# Working Through an Antibody Interface on a Cohesin-Domain Protein

Target, a cohesin domain-containing protein from Acidobacteriota: MTQPAGSTFAVNVLLTGAQNVYSVPLQVSYDPKVLQVVNVSNGGLLSQDGQAVALVHRDDEQSGALQITATRPPGSAGISGQGAVVTLTFMAKASGQSTLTISKGGAKDPSMQSLPVSGAVATVTVQ

Starting binder, an antibody Fv with heavy chain (HC) and light chain (LC): VH: EVQLVESGGGLVQPGGSLRLSCAASGFTSSSYLMHWVRQAPGKGLEWVASIWTDTGSTYYADSVKGRFTISADTSKNTAYLQMNSLRAEDTAVYYCARDSKDTNRGWFWYWGQGTLVTVSS VL: DIQMTQSPSSLSASVGDRVTITCRASQSTENLYAWYQQKPGKAPKLLIYSASNLASGVPSRFSGSRSGTDFTLTISSLQPEDFATYYCQQAIRTPFTFGQGTKVEIK

In silico complex, binder last:
């Protein structure tokens, strides 16, 4: 995707084929010379039944590493389906390219058992 | 705890130059967006320029492009606005502003109190 | 460039009134806009960011909303300290642009 320098844009982190998903830890790698994280928000998938989602995130701007954990309320059932787990908002700082590497290491069911998930890679070009 | 203090304003003739400073204190983030915003007497707000303090990437309003240069010295937690070829329409209170230390989203969370620049013969 | 057109340019209202100020963007800004309050002789103060989020320390009587390219600041019950000029601002891309302002006067 292509964005002008000085612009702000959103990226949805999709989970396809979710079955009984309770918690999703994510790591997002980006080039901090090219992009700035400006917001992390709920994507809607884990709250599609109306339950609140606890969204904890930490951005290491020096390395370009963004850690996110989206978790359903204690004692709730998992969610099945497809959709956005989180929405990431970036600002394009300077011309260049940034690879976005999104890993979904160890999505968990309500019993904290690991579920199979796949990562994603995207490229953002800033002009 | 956080504070922005502008300095360097004054009276200058058309065609002259001034350098404004914005000293920041109480901030801990190494990456933030610093802005200059001006307000002519009795008028609205006009964004002038911005800088990312980590990379030095800059953006300018068309009205000042080529005449004004924004810069930052992170070792002093200070941003600058070098204003050259000043015109009467540059007369304004100049504010520095910056985004939140928790987010860098181009929002003007913190403002200084402003410094007056008057351009007249 | 994205132009922000604010209305009304001024209004008078009584304490306790519901006040609505609108801002129209010339192009889509998504939810990337803000509202500022400025009292005479003072610097502006951020009220609302990202469409509807209250900035720290802003009273809950302030709220923001969006319908397409129309953005609304609402003061649900006007207080004497709300006498000020209000500015909208888009933050989706440079040049960052402000509305021309709305002056709110208390009757």
């Amino acid at each position: 995707m292509t964005q002008p320098a000085g612009s702000t844009f959103a990226v949805n982190v999709l989970l396809t084929g979710a079955q009984n998903v309770y918690s999703v830890p994510l790591q997002v790698s980006y080039d901090p010379k090219v992009l700035q994280v400006v917001n992390v928000s709920n994507g809607g998938l884990l709250s599609q039944d109306g339950q609140a989602v606890a969204l904890v995130h930490r951005d290491d701007e020096q390395s370009g590493a963004l850690q996110i954990t989206a978790t359903r309320p204690p004692g709730s059932a998992g969610i099945s389906g497809q959709g956005a787990v989180v929405t990431l908002t970036f600002m394009a700082k300077a011309s260049g390219q940034s690879t976005l590497t999104i890993s979904k290491g160890g999505a968990k069911d309500p019993s904290m058992q690991s579920l199979p998930v796949s990562g994603a890679v995207a490229t953002v070009t800033v002009q | 705890e956080v504070q922005l203090v502008e300095s360097g304003g004054g009276l200058v003739q058309p065609g002259g130059s001034l350098r404004l400073s914005c000293a920041a204190s109480g901030f801990t983030s190494s990456s933030y967006l610093m802005h200059w915003v001006r307000q002519a007497p009795g008028k609205g707000l006009e964004w002038v320029a911005s800088i990312w303090t980590d990379t030095g990437s800059t953006y300018y309003a068309d009205s000042v492009k080529g005449r004004f240069t924004i810069s930052a010295d992170t070792s002093k937690n200070t941003a600058y606005l070098q204003m050259n070829s000043l015109r009467a329409e540059d007369t304004a209170v100049y504010y520095c502003a910056r985004d939140s230390k928790d987010t860098n989203r181009g929002w003007f969370w913190y403002w200084g109190q402003g410094t007056l620049v008057t351009v007249s013969s | 460039d994205i132009q922000m057109t604010q209305s009304p340019s001024s209004l008078s209202a009584s304490v306790g009134d519901r006040v609505t100020i609108t801002c129209r963007a010339s192009q889509s800004t998504e939810n990337l806009y803000a509202w500022y309050q400025q009292k005479p002789g003072k610097a502006p103060k951020l009220l609302i960011y990202s469409a509807s989020n209250l900035a720290s320390g802003v009273p809950s009587r302030f709220s923001g909303s969006r319908s397409g390219t129309d953005f609304t600041l609402t003061i649900s019950s006007l207080q004497p300290e709300d006498f000020a000029t209000y500015y909208c601002q888009q933050a989706i891309r440079t040049p960052f642009t402000f509305g021309q302002g709305t002056k709110v006067e208390i009757k």

## The site

The binder sits on a patch built mostly from strands of the target. G6, S7 and T8 lie on one strand stretch, Q36, V37 and V38 on another, and T89, M91 and A92 on a third, with D59 close by. Loops supply A5, P32, K33, E61, K93 and A94. The patch therefore mixes a greasy centre (V38, M91), two positive lysines (K33, K93) and two acids (D59, E61).

In the starting model, HC W52 lies across Q36, M91 and K93, HC D54 forms a salt bridge with K93, and HC Y59 covers A5, G6 and M91. On the other side, LC I92 and T94 pair backbone to backbone with T8 and G6.

Every structure here is modelled, and every verdict on binding is a computed one, drawn from a structure prediction model's scoring of the interface; nothing was measured. Residues are numbered sequentially along each chain, not by an antibody scheme. Each variant is compared with the incumbent, the best design so far.

## CDR-L3 beside T8

Problem: Is the LC A91V variant worth pursuing for binding? The position is in CDR-L3, and the starting design is the incumbent.

Solution: Yes, it is predicted to bind better, and it becomes the incumbent. The contacts at the position explain little, since A91 only grazes target T8 and V91 does the same. The one recorded change is elsewhere: HC S57 now rests against target A94. That may contribute, but the cause stays open.

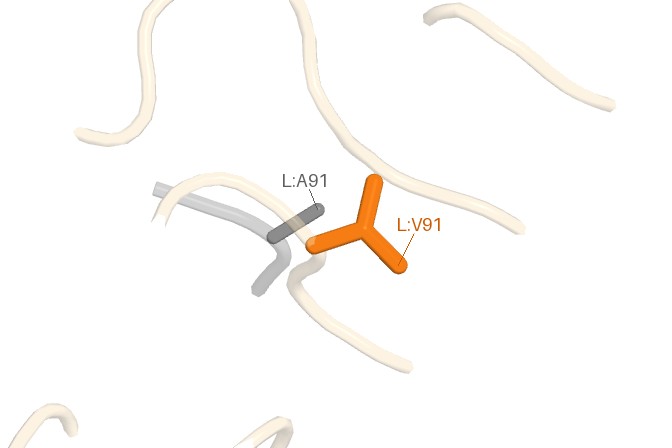
LC A91V in close-up, with the old side chain in gray and the new one in orange; target residues would be blue, but none is close enough to be drawn. Only one of the repeated predictions is pictured each time, with dashes for its possible hydrogen bonds; the description keeps to bonds found in a majority of the models.

## CDR-H2, CDR-H3 and CDR-L1 across the strands

Problem: Evaluate the effect of HC T55V/G106L on the affinity of the binder for the target. Position 55 is in CDR-H2 and position 106 in CDR-H3.

Solution: Predicted affinity increases, and the variant takes over as incumbent. At 55, valine keeps the threonine's place against target K33. At 106, glycine has no steady partner, while leucine reaches V38 and M91. HC L33 gives up its own contact with M91. A plausible reason for the gain is that leucine offers the greasy centre a hydrophobic side chain where glycine has none, but the two substitutions arrive together and their shares can't be separated.

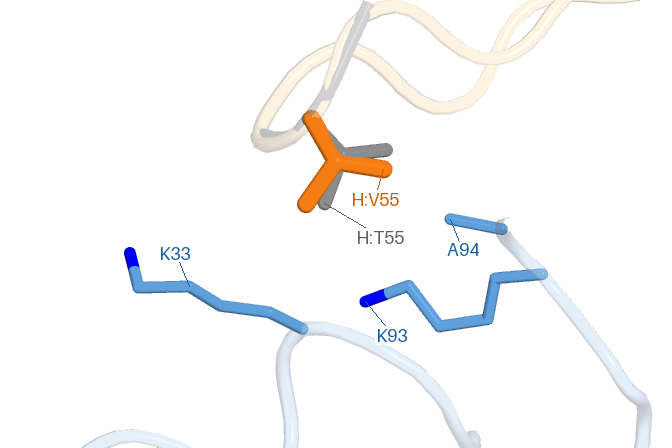
HC T55V in close-up, with target residues K33, K93 and A94.

Problem: Is the interaction with the target likely to be reinforced by HC W52Y/Y59F/L106F? The first two positions are in CDR-H2, the third in CDR-H3.

Solution: No, it is likely undermined; the variant is predicted to bind worse, and the incumbent stays. Y52 still touches Q36, M91 and K93, as W52 does, and F106 still covers V38 and M91. The visible loss is at 59. There the tyrosine packs on A5, G6 and M91 and its side chain hydrogen-bonds to the backbone of K93, while phenylalanine keeps only A5 and G6. Phenylalanine has no hydroxyl, which probably accounts for the missing bond. New contacts from HC R105 to E61 and LC F96 to M91 don't make up the difference. With three substitutions at once, no single one can be blamed.

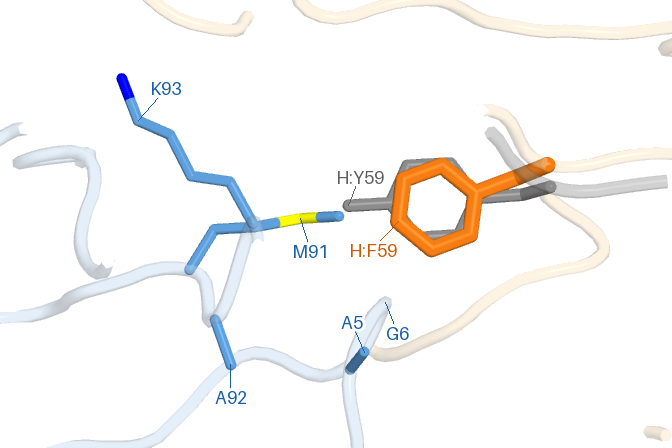
HC Y59F in close-up, with target residues A5, G6, M91, A92 and K93.

Problem: Explain how HC K101W/LC L32I changes binding to the target. The positions are in CDR-H3 and CDR-L1.

Solution: It is predicted to erode binding, so the incumbent is kept. In the incumbent, HC K101 forms a salt bridge with target E61; W101 has no steady target contact. LC I32 still packs on T8, as L32 does, and HC L33 regains M91. The likeliest reason is charge, because tryptophan can't answer the acid at E61 as lysine does. The isoleucine could still share the blame.

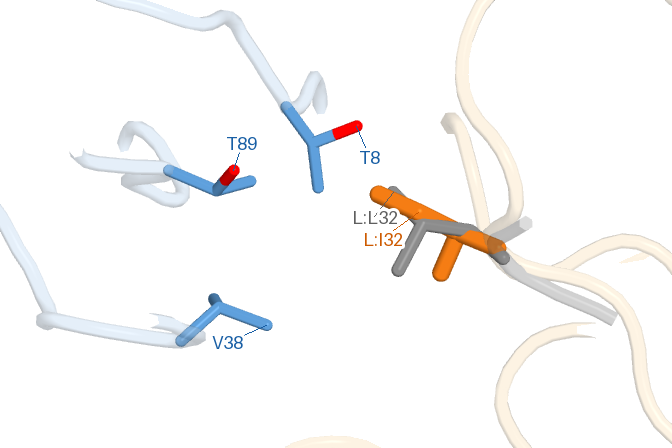
LC L32I in close-up, with target residues T8, V38 and T89.

Problem: Is HC S57D likely to strengthen binding? This is a single substitution in CDR-H2.

Solution: No, it probably weakens it, and by a large margin in the prediction; the incumbent stays. S57 hydrogen-bonds through its side chain to the backbone of K93 and packs on A94. D57 lies against both residues but loses the hydrogen bond, while HC T103 picks up a contact with target H57. The lost bond is a reasonable partial explanation. It is not a full one, since a negative charge beside K93 might have been expected to help.

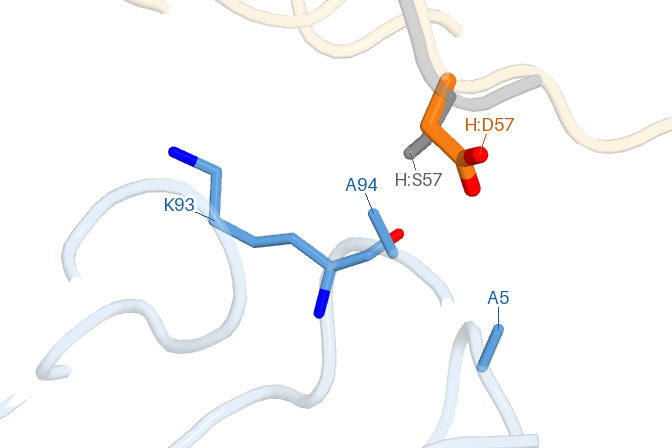
HC S57D in close-up, with target residues A5, K93 and A94.

Problem: Say whether HC W109Y hurts or helps the binder's binding to the target. The position is in CDR-H3.

Solution: Neither, as far as the prediction can tell. The variant comes out about level with the incumbent and is not carried forward. Neither W109 nor Y109 has a steady target contact, which fits a neutral result: one aromatic side chain replaces another away from the target.

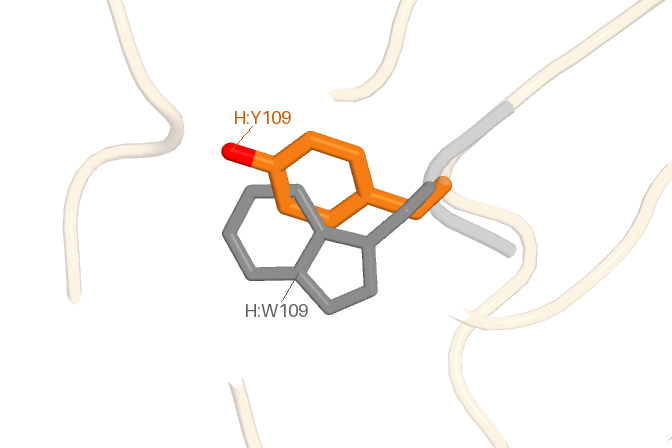
HC W109Y in close-up; no target residue is close enough to be drawn.

Problem: Is the LC E30G variant worth pursuing for binding? The position is in CDR-L1.

Solution: Not for binding on its own; the predicted result is unchanged, and the incumbent stays as it is. E30 has no steady target contact and neither does G30. Removing a charged side chain that isn't engaging the target would be expected to cost little.

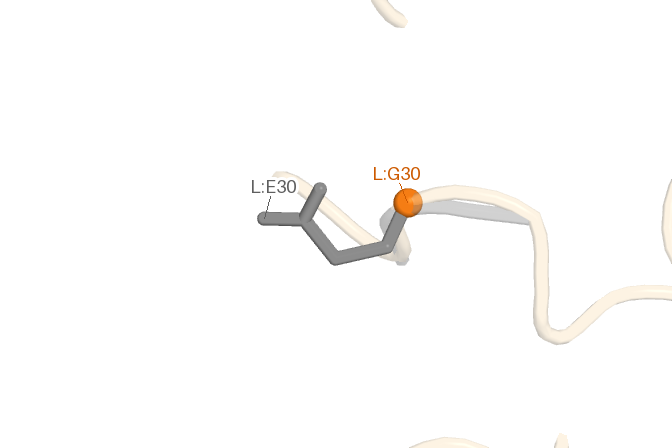
LC E30G in close-up; no target residue is close enough to be drawn.

Problem: Evaluate the effect of HC V55S/Y59D and LC L32I on the affinity of the binder for the target. Two positions are in CDR-H2 and one is in CDR-L1.

Solution: Predicted affinity decreases sharply, and the incumbent stays. In the incumbent, V55 packs on K33, Y59 covers A5, G6 and M91 while bonding to the backbone of K93, and LC L32 packs on T8. For the variant, the model doesn't settle on a trustworthy placement, so its new contacts can't be read. Replacing a large aromatic tyrosine with a small, charged aspartate is a likely contributor, though the three substitutions are not separated.

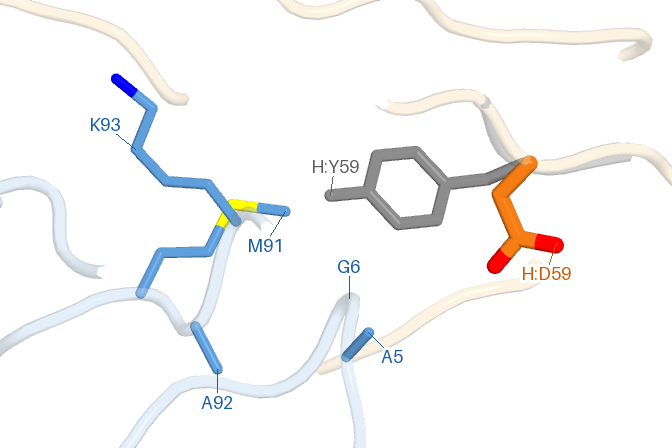
HC Y59D in close-up, laid onto the earlier design's pose, with target residues A5, G6, M91, A92 and K93.

## CDR-H3 and the light-chain loops

Problem: Is the interaction with the target likely to be reinforced by HC T103Q/LC E30G/R93S? The positions are in CDR-H3, CDR-L1 and CDR-L3.

Solution: Yes, it is likely reinforced; the variant is predicted to bind better and becomes the incumbent. Positions 103 and 30 have no steady target contact before or after. At 93, serine packs on target S7 just as arginine does. The new feature is HC K101, whose side chain now hydrogen-bonds to the backbone of D59, and this may be part of the gain. E30G is neutral alone in the previous incumbent, so the improvement more likely comes from T103Q, R93S or the combination.

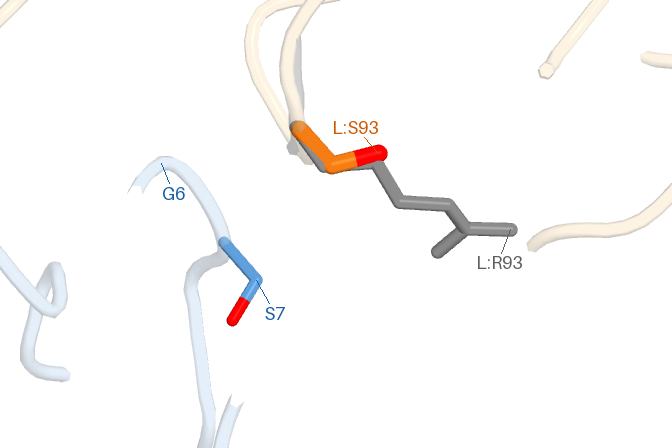
LC R93S in close-up, with target residues G6 and S7.

Problem: Explain how LC A55Q/S93R changes binding to the target. The positions are in CDR-L2 and CDR-L3.

Solution: It is predicted to erode binding, and the incumbent is retained. Neither A55 nor Q55 makes a steady target contact. R93 returns to packing on S7, so that contact survives, but the bond from HC K101 to the backbone of D59 disappears. Its loss may explain the drop. The result is consistent with serine suiting position 93, although A55Q comes along and clouds the comparison.

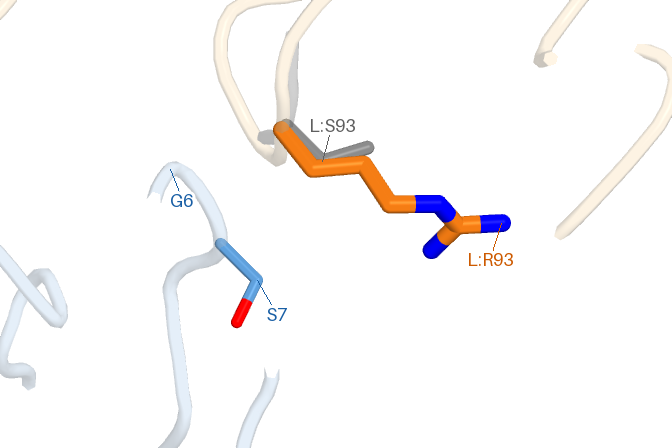
LC S93R in close-up, with target residues G6 and S7.

## CDR-H1 and its heavy-chain neighbours

Problem: Is HC S31N likely to strengthen binding? The position is in CDR-H1.

Solution: No, it probably weakens it, so the incumbent stays. S31 has no steady target contact in the incumbent, whereas N31 gains a hydrogen bond to E61. At the same time HC K101 loses its bond to the backbone of D59. A fair inference is that the new polar contact doesn't repay what is lost elsewhere.

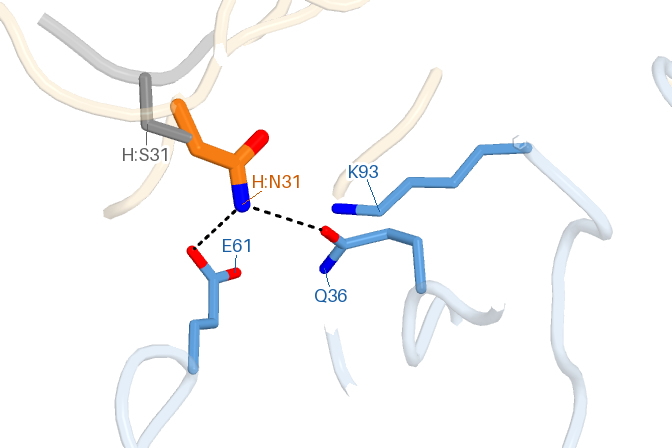
HC S31N in close-up, with target residues Q36, E61 and K93.

Problem: Say whether HC T53S/W109Y hurts or helps the binder's binding to the target. The positions are in CDR-H2 and CDR-H3.

Solution: It hurts, according to the prediction, and the incumbent is unchanged. None of the old or new side chains has a steady target contact, so the positions themselves don't explain the result. The HC K101 bond to D59 is lost again, a possible indirect cause. W109Y is neutral alone in an earlier incumbent, but that doesn't prove it harmless here.

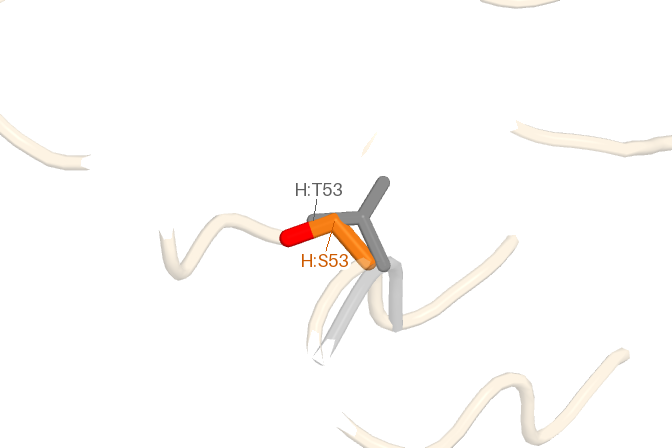
HC T53S in close-up; no target residue is close enough to be drawn.

Problem: Is the HC S31N/W109Y variant worth pursuing for binding? The positions are in CDR-H1 and CDR-H3.

Solution: No, it is predicted to bind worse, and the incumbent holds. Here N31 makes only glancing contact with Q36, E61 and K93, position 109 remains without a steady partner, and the HC K101 bond to D59 is gone. Since S31N is also unfavorable alone, it probably accounts for at least part of the drop.

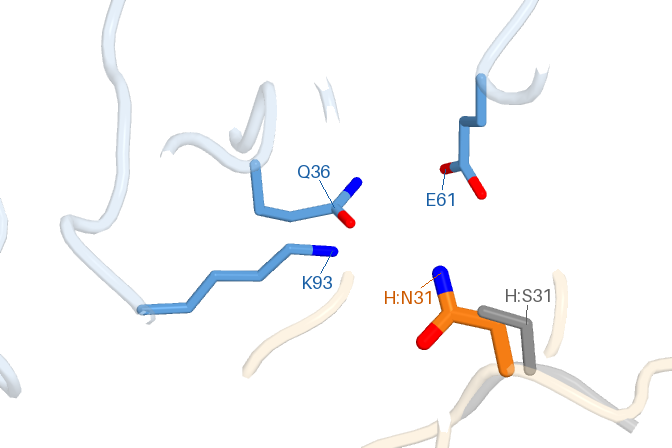
HC S31N, from the variant that also carries W109Y, in close-up with target residues Q36, E61 and K93.

Problem: Evaluate the effect of HC W107F/W109Y on the affinity of the binder for the target. Both positions are in CDR-H3.

Solution: Predicted affinity decreases, and the incumbent is kept. Neither position has a steady target contact with either side chain, so any effect is probably indirect. Both substitutions preserve aromaticity but reduce size, which might disturb the loop; the lost HC K101 bond to D59 would fit that, without proving it.

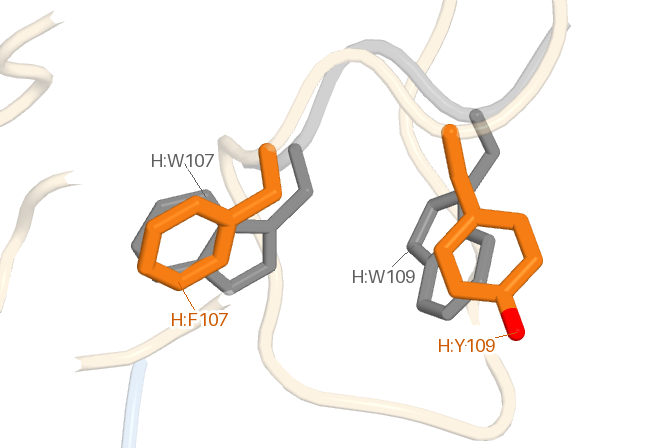
HC W107F/W109Y in close-up; no target residue is close enough to be drawn.

## The assembled interface

The overall best is the incumbent that came from HC T103Q/LC E30G/R93S, which also carries HC T55V/G106L and LC A91V. It is predicted to bind far better than the starting design, with a confidently modelled interface.

Best design, HC and LC: VH: EVQLVESGGGLVQPGGSLRLSCAASGFTSSSYLMHWVRQAPGKGLEWVASIWTDVGSTYYADSVKGRFTISADTSKNTAYLQMNSLRAEDTAVYYCARDSKDQNRLWFWYWGQGTLVTVSS VL: DIQMTQSPSSLSASVGDRVTITCRASQSTGNLYAWYQQKPGKAPKLLIYSASNLASGVPSRFSGSRSGTDFTLTISSLQPEDFATYYCQQVISTPFTFGQGTKVEIK

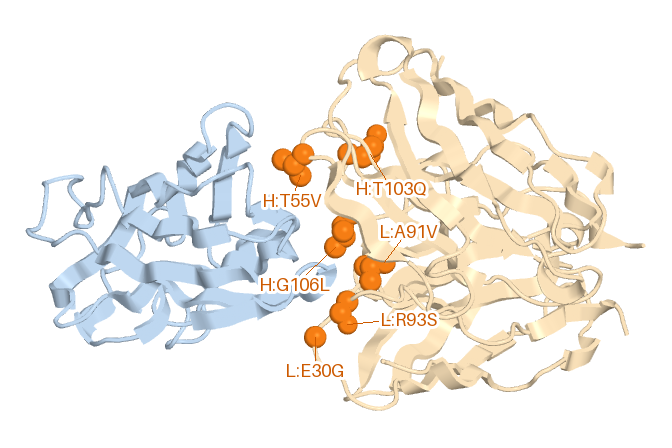
The whole final complex, with the target in pale blue, the binder in pale orange and the side chains that differ from the start as orange spheres.

## What this target wants from a binder

The predictions favor a CDR-H2 that grips the K93 edge. Position 57 wants a small, uncharged side chain that can hydrogen-bond to the K93 backbone; aspartate there is the clearest single substitution to avoid. Position 59 appears to want tyrosine, with both an aromatic face and a hydroxyl, though phenylalanine and aspartate were only tried in company. W52 and D54 serve K93 too, but D54 was never varied. Valine at 55 suits K33, while serine there appears only in a failing trio.

In CDR-H3, a hydrophobic side chain at 106 reaches V38, and leucine is the favored choice so far. Positive charge at 101 and 105 suits the acidic side of the site: K101 bonds to the D59 backbone and R105 forms a salt bridge with E61. Tryptophan at 101 looks unwise, with the caveat that it was not tested alone. In CDR-H1, keep serine at 31, since asparagine is disfavored alone and in company.

On the light chain, I92 and T94 hold T8 and G6 through their backbones, so the shape of CDR-L3 matters. Valine at 91 is favored on its own evidence, and serine at 93 on shared evidence. Leucine at 32 packs on T8; isoleucine keeps that contact in one variant but has appeared only in losing combinations.

Finally, treat residues that don't touch the target with care. LC E30G is neutral alone, and so is HC W109Y in an earlier incumbent, yet changes at HC 53, 107 and 109 accompany losses in the best design. A new contact, or a preserved one, is no guarantee of better predicted binding.